Interviewer: A phenylalanine on a strand, with a proline beside it, marks this site on a ricin B lectin domain-containing protein from Actinomycetes.

The target sequence is: MELKGNLIRLAGAGAAIAFGSTLLVGGATSAQAAPVNYQVINGNSSNSCLQVNISGGKGNLVLGNCDRSAKQVWQIAGGVFRNPASGHCLDGNGADVYTFPCNGGAYQKWTTTSGSPKSIKHNQSGKYLDANGTVGAQVVFQPTIGTASRWVIDQV

The starting design, a 67-residue minibinder, is: DRLERRFRRLAPIDPIGYLLYLHYRDGQITRAQLERAHRAHVAVFVRTSPAARRFYPDAAAVRRIFQ

Predicted structure:
């Protein structure tokens, strides 16, 4: 536990005053130093969440019943969707979408729309995160937006 | 290439590490991005796999892959 580091473990950026001691008590909000956890809910059903299953390779993305398990927790910042339990980030190449170790590369950059529900567009390919059904369905790329390519991103 | 051979030899135990190398070889990430991503990957991998600790016993072992 190291509280003085609020002065801070920010990516150098706000080291300055940004936080001269707001008290915190422990920190109700450390600035960017405290990542926020989200669930990412598919528009086809309020009980279908973006889930990663890893079995020795790239992570397979499916819709799972929303259960707040580590496989369904995402930290979303700077266009990057990180699953902290695996150390993987949402990634895409060609027709395929999957997770892969976070690497800062262009294939792990995404753009979301404002408001809710949101589209989640893969910057490199221009395709949208989508799913072929409800719980149990494979998460896929689609070139166009429909109900299944709209997502609610809720803090958990 | 010596870096590729090292990652290829690790592939049976660390296929994700090898796939990271291939992303670098194919121009998707830089060498610096590869080194950082590999270190972060190994930190998780060694916590979850005893076999990984044999191949990556310490930070020097990880750095030697890039020598």
């Amino acid at each position: 536990m190291e509280l003085k580091g609020n002065l801070i473990r920010l990516a150098g950026a706000g080291a300055a005053i940004a936080f001269g001691s707001t008290l915190l008590v422990g920190g109700a909000t450390s600035a960017q130093a405290a990542p926020v956890n989200y669930q990412v809910i598919n528009g086809n059903s309020s009980n279908s969440c973006l889930q990663v299953n890893i079995s020795g390779g790239k992570g397979n993305l499916v819709l799972g019943n929303c259960d707040r398990s580590a496989k369904q927790v995402w930290q979303i910042a700077g266009g990057v969707f990180r699953n902290p339990a695996s150390g993987h980030c949402l990634d895409g190449n060609g027709a395929d979408v999957y997770t892969f170790p976070c690497n800062g590369g262009a294939y792990q950059k995404w753009t979301t729309t404002s408001g809710s529900p949101k589209s989640i567009k893969h910057n490199q390919s221009g395709k949208y995160l989508d799913a072929n059904g409800t719980v149990g369905a494979q998460v896929v790329f689609q070139p166009t937006i429909g109900t299944a390519s709209r997502w609610v991103i809720d803090q958990v | 290439d010596r870096l590729e051979r090292r990652f290829r030899r690790l592939a049976p135990i660390d296929p994700i590490g090898y796939l990271l190398y291939l992303h670098y070889r194919d121009g998707q990430i830089t060498r610096a991005q590869l080194e950082r991503a590999h270190r972060a990957h190994v930190a998780v991998f060694v916590r979850t796999s005893p076999a990984a600790r044999r191949f990556y016993p310490d930070a020097a072992a990880v750095r030697r892959i890039f020598q």

How should we read the mutants?

Designer: All structures and binding effects here are predicted by computation rather than measured in a laboratory. Each mutant is built on the running best and compared with it. Mutations are always in the binder, and the partners they touch are the target's.

Interviewer: Leu19 in helix 2 rests on target Phe100, and Gln28 in a loop on Tyr107. What do Leu19 to Val and Gln28 to Arg do?

Designer: Predicted binding is reduced, so the starting design stays. No reliable pose emerges, though the shorter valine may reach Phe100 less well.

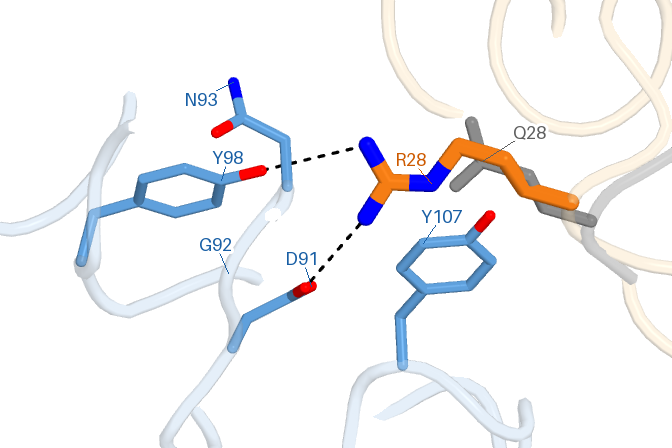
Gln28 to Arg near target Asp91, Tyr98 and Tyr107, with the old side chain gray, the new one orange and target residues blue. Each close-up shows one of several predicted models, with close polar atoms joined by dashes; only those that persist from model to model count as bonds in the text.

Interviewer: Ile16 in helix 2 lies against Gly57 and Pro101. How about Ile16 to Val, with Gln28 to Glu beside Tyr107?

Designer: The modelled interaction gets much weaker, and the binder's placement is uncertain. Either a smaller nonpolar side chain or the added charge could be responsible.

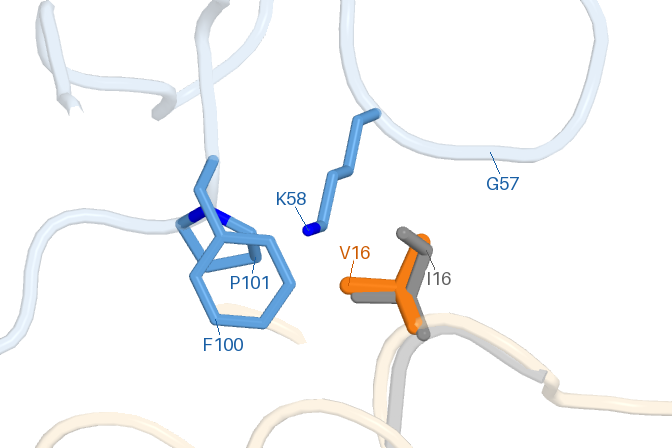
Ile16 to Val, overlaid on the earlier pose near target Gly57 and Pro101.

Interviewer: Loop residue Ile29 touches Asn103, while Gln33 in helix 3 hydrogen-bonds to the Gly104 backbone. What about Ile29 to Val and Gln33 to Met?

Designer: Predicted binding is greatly reduced, with no dependable pose. Methionine cannot replace the amide's hydrogen bond, which may contribute.

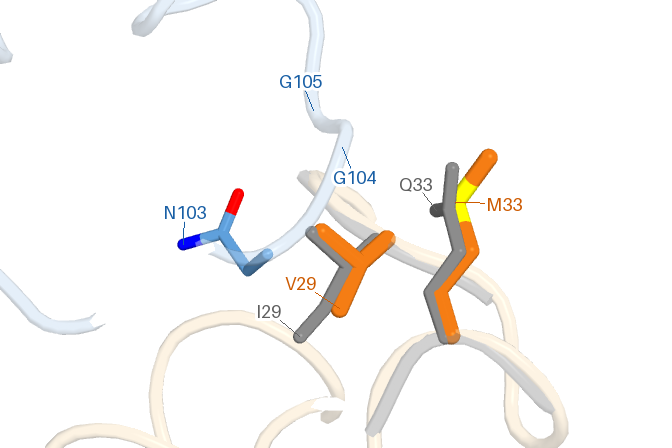
Gln33 to Met and Ile29 to Val, overlaid on the earlier pose near target Asn103 and Gly104.

Interviewer: His23 in helix 2 leans on Phe100, and Val42 in helix 3 has no steady partner. What follows from His23 to Arg and Val42 to Ala?

Designer: Predicted binding is greatly improved, and this becomes the running best. Arg23 keeps the Phe100 contact, adding a salt bridge to Asp91 and a hydrogen bond to Tyr98. A long chain with a positive tip seems suited to a ring with an acid nearby, although Ala42's share cannot be separated.

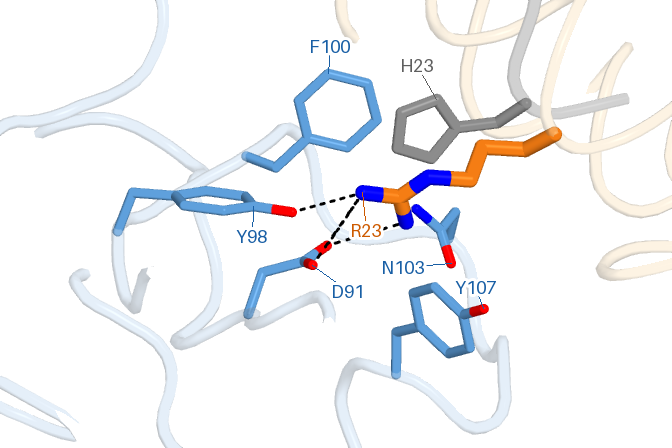
His23 to Arg with target Asp91, Tyr98 and Phe100.

Interviewer: Take Leu19 to Glu, at the Phe100 contact, with Ala40 to Ser, at a helix 3 position lacking steady contact.

Designer: The modelled interaction gets stronger, and both mutations carry forward. Glu19 still lies against Phe100 and forms a salt bridge with target Lys58, while Ser40 finds no regular partner. The new charge pair plausibly helps, even though binder Arg23 loses its hydrogen bond to Tyr98.

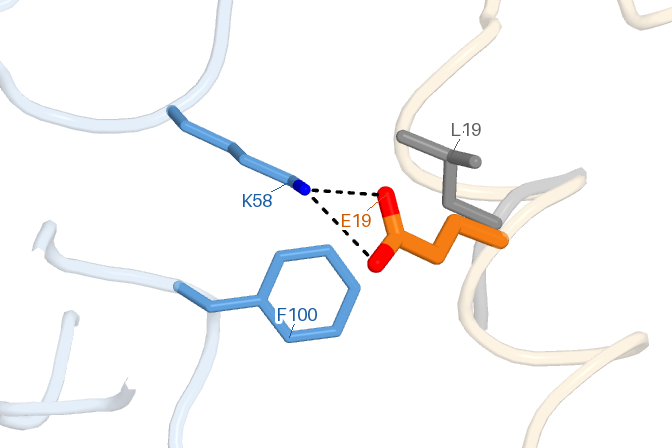
Leu19 to Glu with target Lys58 and Phe100.

Interviewer: Binder Arg23 now meets Asp91 and Phe100, and Ile29 touches Asn103. What about Arg23 to Tyr with Ile29 to Leu?

Designer: Predicted binding is sharply reduced. Tyr23 touches Phe100 and hydrogen-bonds to Tyr98, Leu29 keeps the Asn103 contact, and binder Gln33 regains a bond to Gly104 that had lapsed. These apparently cannot make up for the missing Asp91 salt bridge.

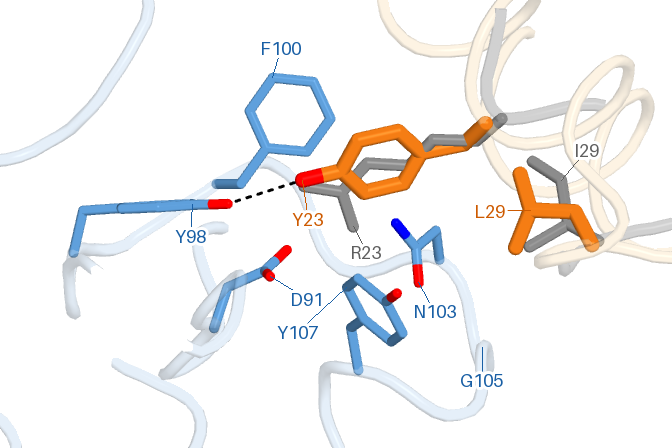
Arg23 to Tyr and Ile29 to Leu with target Asp91, Tyr98, Phe100 and Asn103.

Interviewer: In the running best, Ile16 covers Gly57, Lys58, Phe100 and Pro101, while Gln33 only grazes Asn103 and Gly104. How do Ile16 to Asp and Gln33 to Ala fare?

Designer: The modelled interaction gets far weaker. Asp16 gains a salt bridge to Lys58 and a hydrogen bond to the Gly57 backbone but loses Pro101, and Ala33 just brushes Asn103. Nonpolar coverage may be worth more here than polar bonds, since burying a charge is costly.

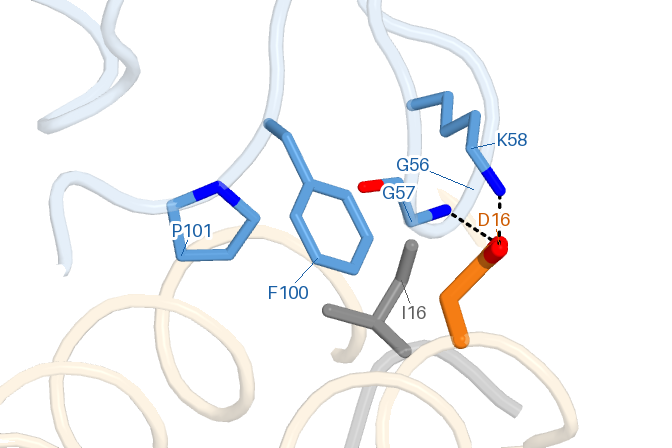
Ile16 to Asp with target Gly57, Lys58, Phe100 and Pro101.

Interviewer: And Ile16 to Phe on that same patch, with Arg23 to Ile at Asp91 and Phe100?

Designer: Predicted binding is much reduced, leaving no trustworthy pose. Isoleucine cannot pair with Asp91, and the new ring may be too bulky.

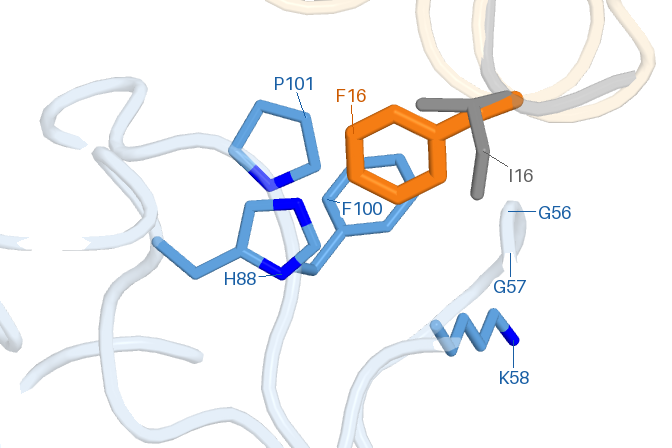
Ile16 to Phe, overlaid on the earlier pose near target Gly57, Phe100 and Pro101.

Interviewer: Pro12 in helix 1 has no steady partner, and Gln33 skims Asn103 and Gly104. What of Pro12 to His with Gln33 to Ala?

Designer: The modelled interaction becomes much weaker. His12 makes no lasting contact and Ala33 still grazes Asn103, so the contacts do not explain a loss this large.

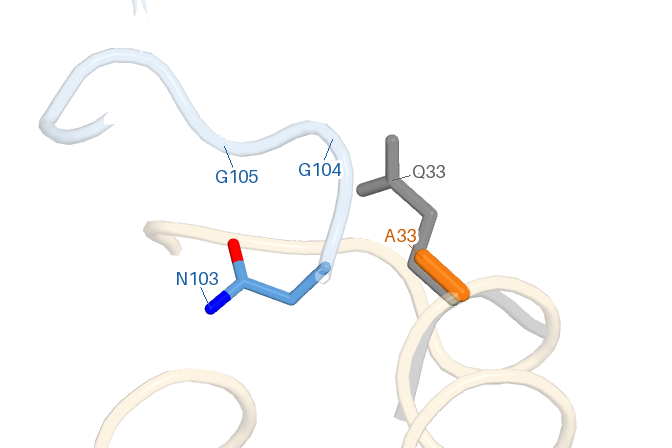
Gln33 to Ala with target Asn103 and Gly104.

Interviewer: Glu19 and Arg23 both touch Phe100 and pair with Lys58 and Asp91, respectively. What happens with Glu19 to Ala and Arg23 to His?

Designer: Predicted binding is greatly reduced, and the binder has no clear placement. Giving up both salt bridges is the likely cause.

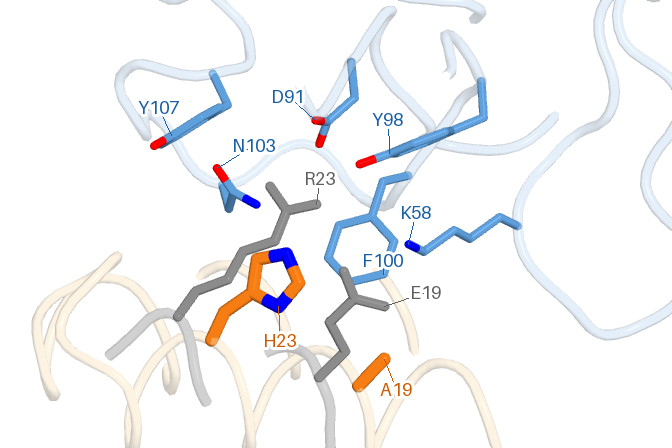
Arg23 to His and Glu19 to Ala with target Lys58, Asp91 and Phe100.

Interviewer: Neither Phe55 in the binder's helix 4 nor its loop residue Asp58 steadily touches the target. What about Phe55 to Leu and Asp58 to Asn?

Designer: Predicted binding is improved, making this the running best. Neither new residue has a steady partner either. An effect on the binder's fold or overall charge is possible, but the contacts offer no explanation.

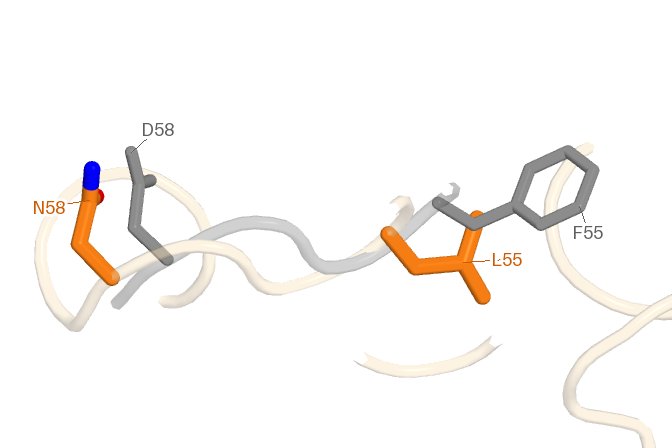
Phe55 to Leu and Asp58 to Asn, with no target residue near enough to draw.

Interviewer: In helix 3, Ala37 sits against Asn103 and Val44 brushes Ser86. How do Ala37 to Tyr and Val44 to Thr compare?

Designer: The modelled interaction gets far weaker, without a reliable pose. Tyrosine may crowd the target loop where alanine fits.

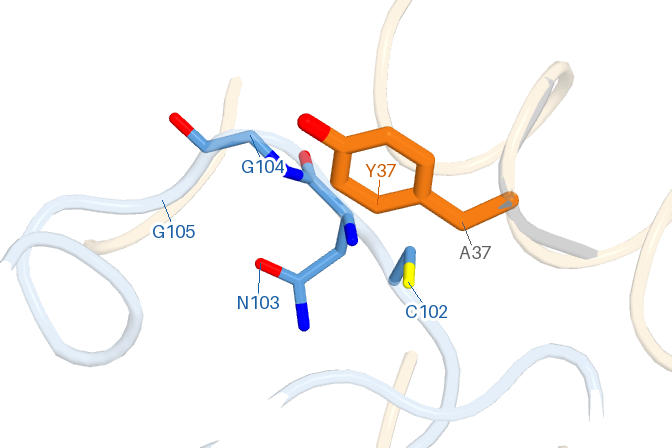
Ala37 to Tyr, overlaid on the earlier pose near target Cys102 and Asn103.

Interviewer: Leu20 in helix 2 touches Phe100. So does Arg23, which pairs with Asp91 but lies near the like charge of target Lys58. What do Leu20 to Met and Arg23 to Lys do?

Designer: Predicted binding is reduced. Met20 touches Phe100 and Pro101, while Lys23 keeps Phe100 and hydrogen-bonds to Tyr98 but misses Asp91. Elsewhere in the binder, Glu19 settles against Lys58 and His41 loses Pro101. Positive charge alone may be insufficient without arginine's reach and broad tip.

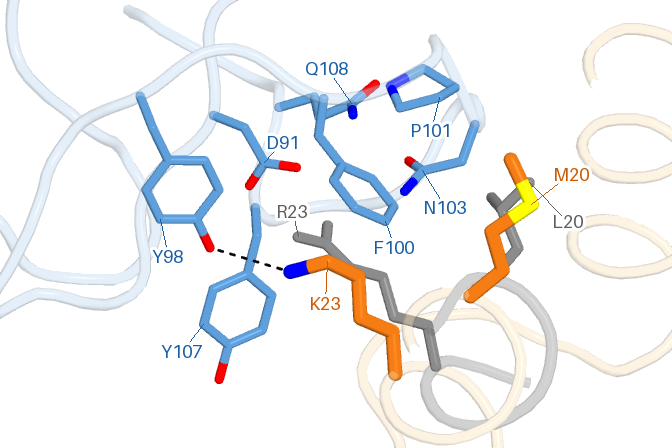
Arg23 to Lys and Leu20 to Met with target Asp91, Tyr98, Phe100 and Pro101.

Interviewer: Consider Glu19 to Leu, where glutamate meets Lys58 and Phe100, plus Gln28 to Glu at the Tyr107 contact.

Designer: That makes the modelled interaction much weaker and the pose uncertain. Leucine cannot form the Lys58 salt bridge, but both mutants carrying Glu28 fare badly, so either mutation could matter.

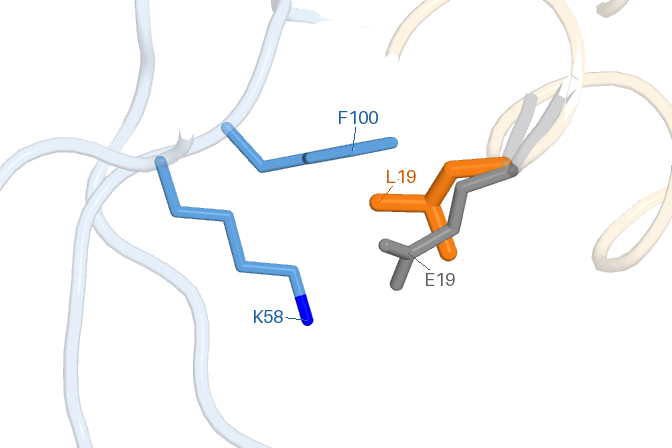
Glu19 to Leu, overlaid on the earlier pose near target Lys58 and Phe100.

Interviewer: His41 in helix 3 rests on Pro101. What about His41 to Asp, with Arg23 to Tyr at Asp91 and Phe100?

Designer: Predicted binding is sharply reduced, and no convincing pose appears. Tyrosine again lacks the charge for Asp91, and aspartate probably suits the proline ring poorly.

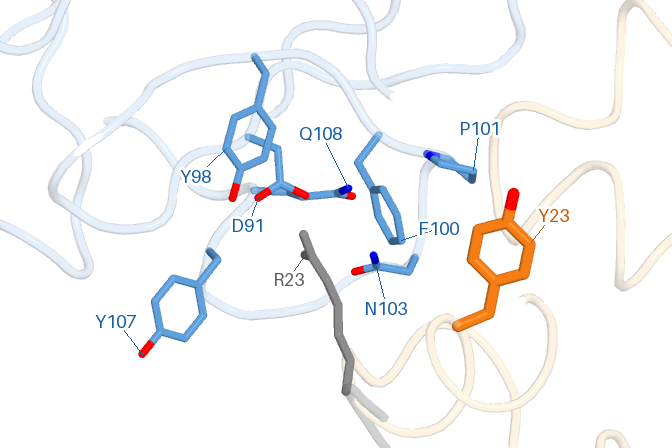
Arg23 to Tyr, overlaid on the earlier pose near target Asp91, Tyr98 and Phe100.

Interviewer: Glu19 pairs with Lys58 and shares target Phe100 with Leu20. How do Glu19 to Val and Leu20 to Asn fare?

Designer: The modelled interaction gets far weaker. The new contacts are uncertain, but removing a charge pair and putting a polar amide beside the ring could both hurt.

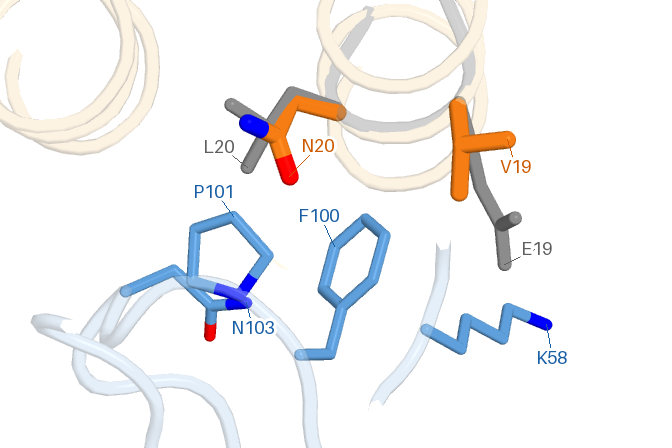
Glu19 to Val and Leu20 to Asn, overlaid on the earlier pose near target Lys58 and Phe100.

Interviewer: In this running best, Gln33 hydrogen-bonds to the Gly104 backbone. What about Gln33 to Thr, with Glu19 to Tyr at Lys58 and Phe100?

Designer: Predicted binding is greatly reduced, with no settled pose. Tyrosine offers Lys58 no negative charge, and threonine is probably too short to reach Gly104.

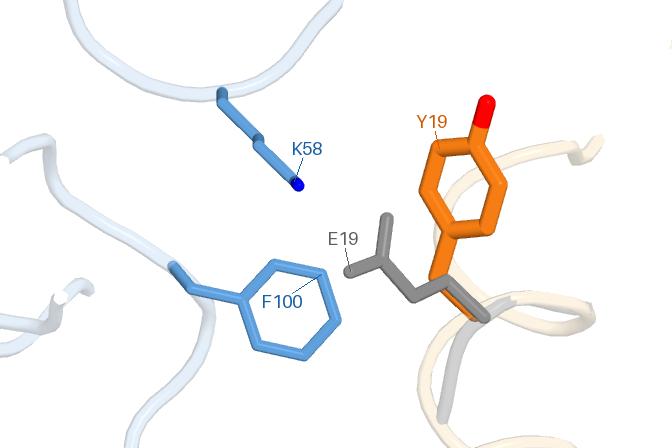
Glu19 to Tyr, overlaid on the earlier pose near target Lys58 and Phe100.

Interviewer: And Leu20 to Arg at the Phe100 contact, with Gln33 to Leu at the Gly104 bond?

Designer: The modelled interaction becomes much weaker, and the binder cannot be placed reliably. Arginine may bury a charge against the ring, while leucine's side chain cannot hydrogen-bond.

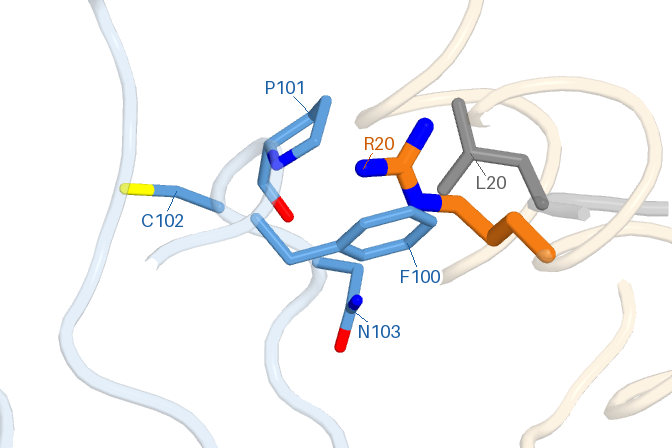
Leu20 to Arg, overlaid on the earlier pose near target Phe100 and Pro101.

Interviewer: Which design is best overall?

Designer: The one combining Leu19 to Glu, His23 to Arg, Ala40 to Ser, Val42 to Ala, Phe55 to Leu and Asp58 to Asn. Its predicted binding is greatly improved over the start, and its interface is modelled with confidence.

Its sequence is: DRLERRFRRLAPIDPIGYELYLRYRDGQITRAQLERAHRSHAAVFVRTSPAARRLYPNAAAVRRIFQ

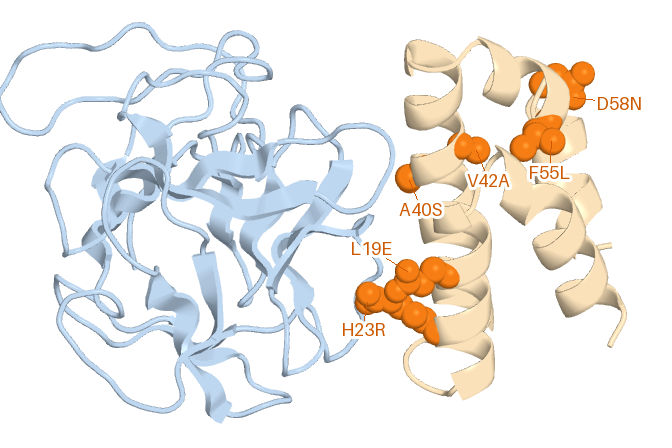
The final complex, with the target pale blue, the binder pale orange and side chains that differ from the start as orange spheres.

Interviewer: What does this target want from a binder?

Designer: The predictions favor covering target Phe100 and Pro101 while pairing the charges nearby. On binder helix 2, that means nonpolar Ile16 and Leu20, acidic Glu19 for target Lys58, and Arg23 for target Asp91. Further along the binder, Gln28 meets Tyr107, Ile29 and small Ala37 meet Asn103, the Gln33 amide reaches the Gly104 backbone, and His41 rests on Pro101.

They disfavor losing either salt bridge, resizing position 16, putting polar or charged groups at 16 or 20, adding acids at 28 or 41, enlarging 37, or removing the amide at 33. Because the mutations all come in pairs, each preference for a single position remains an inference.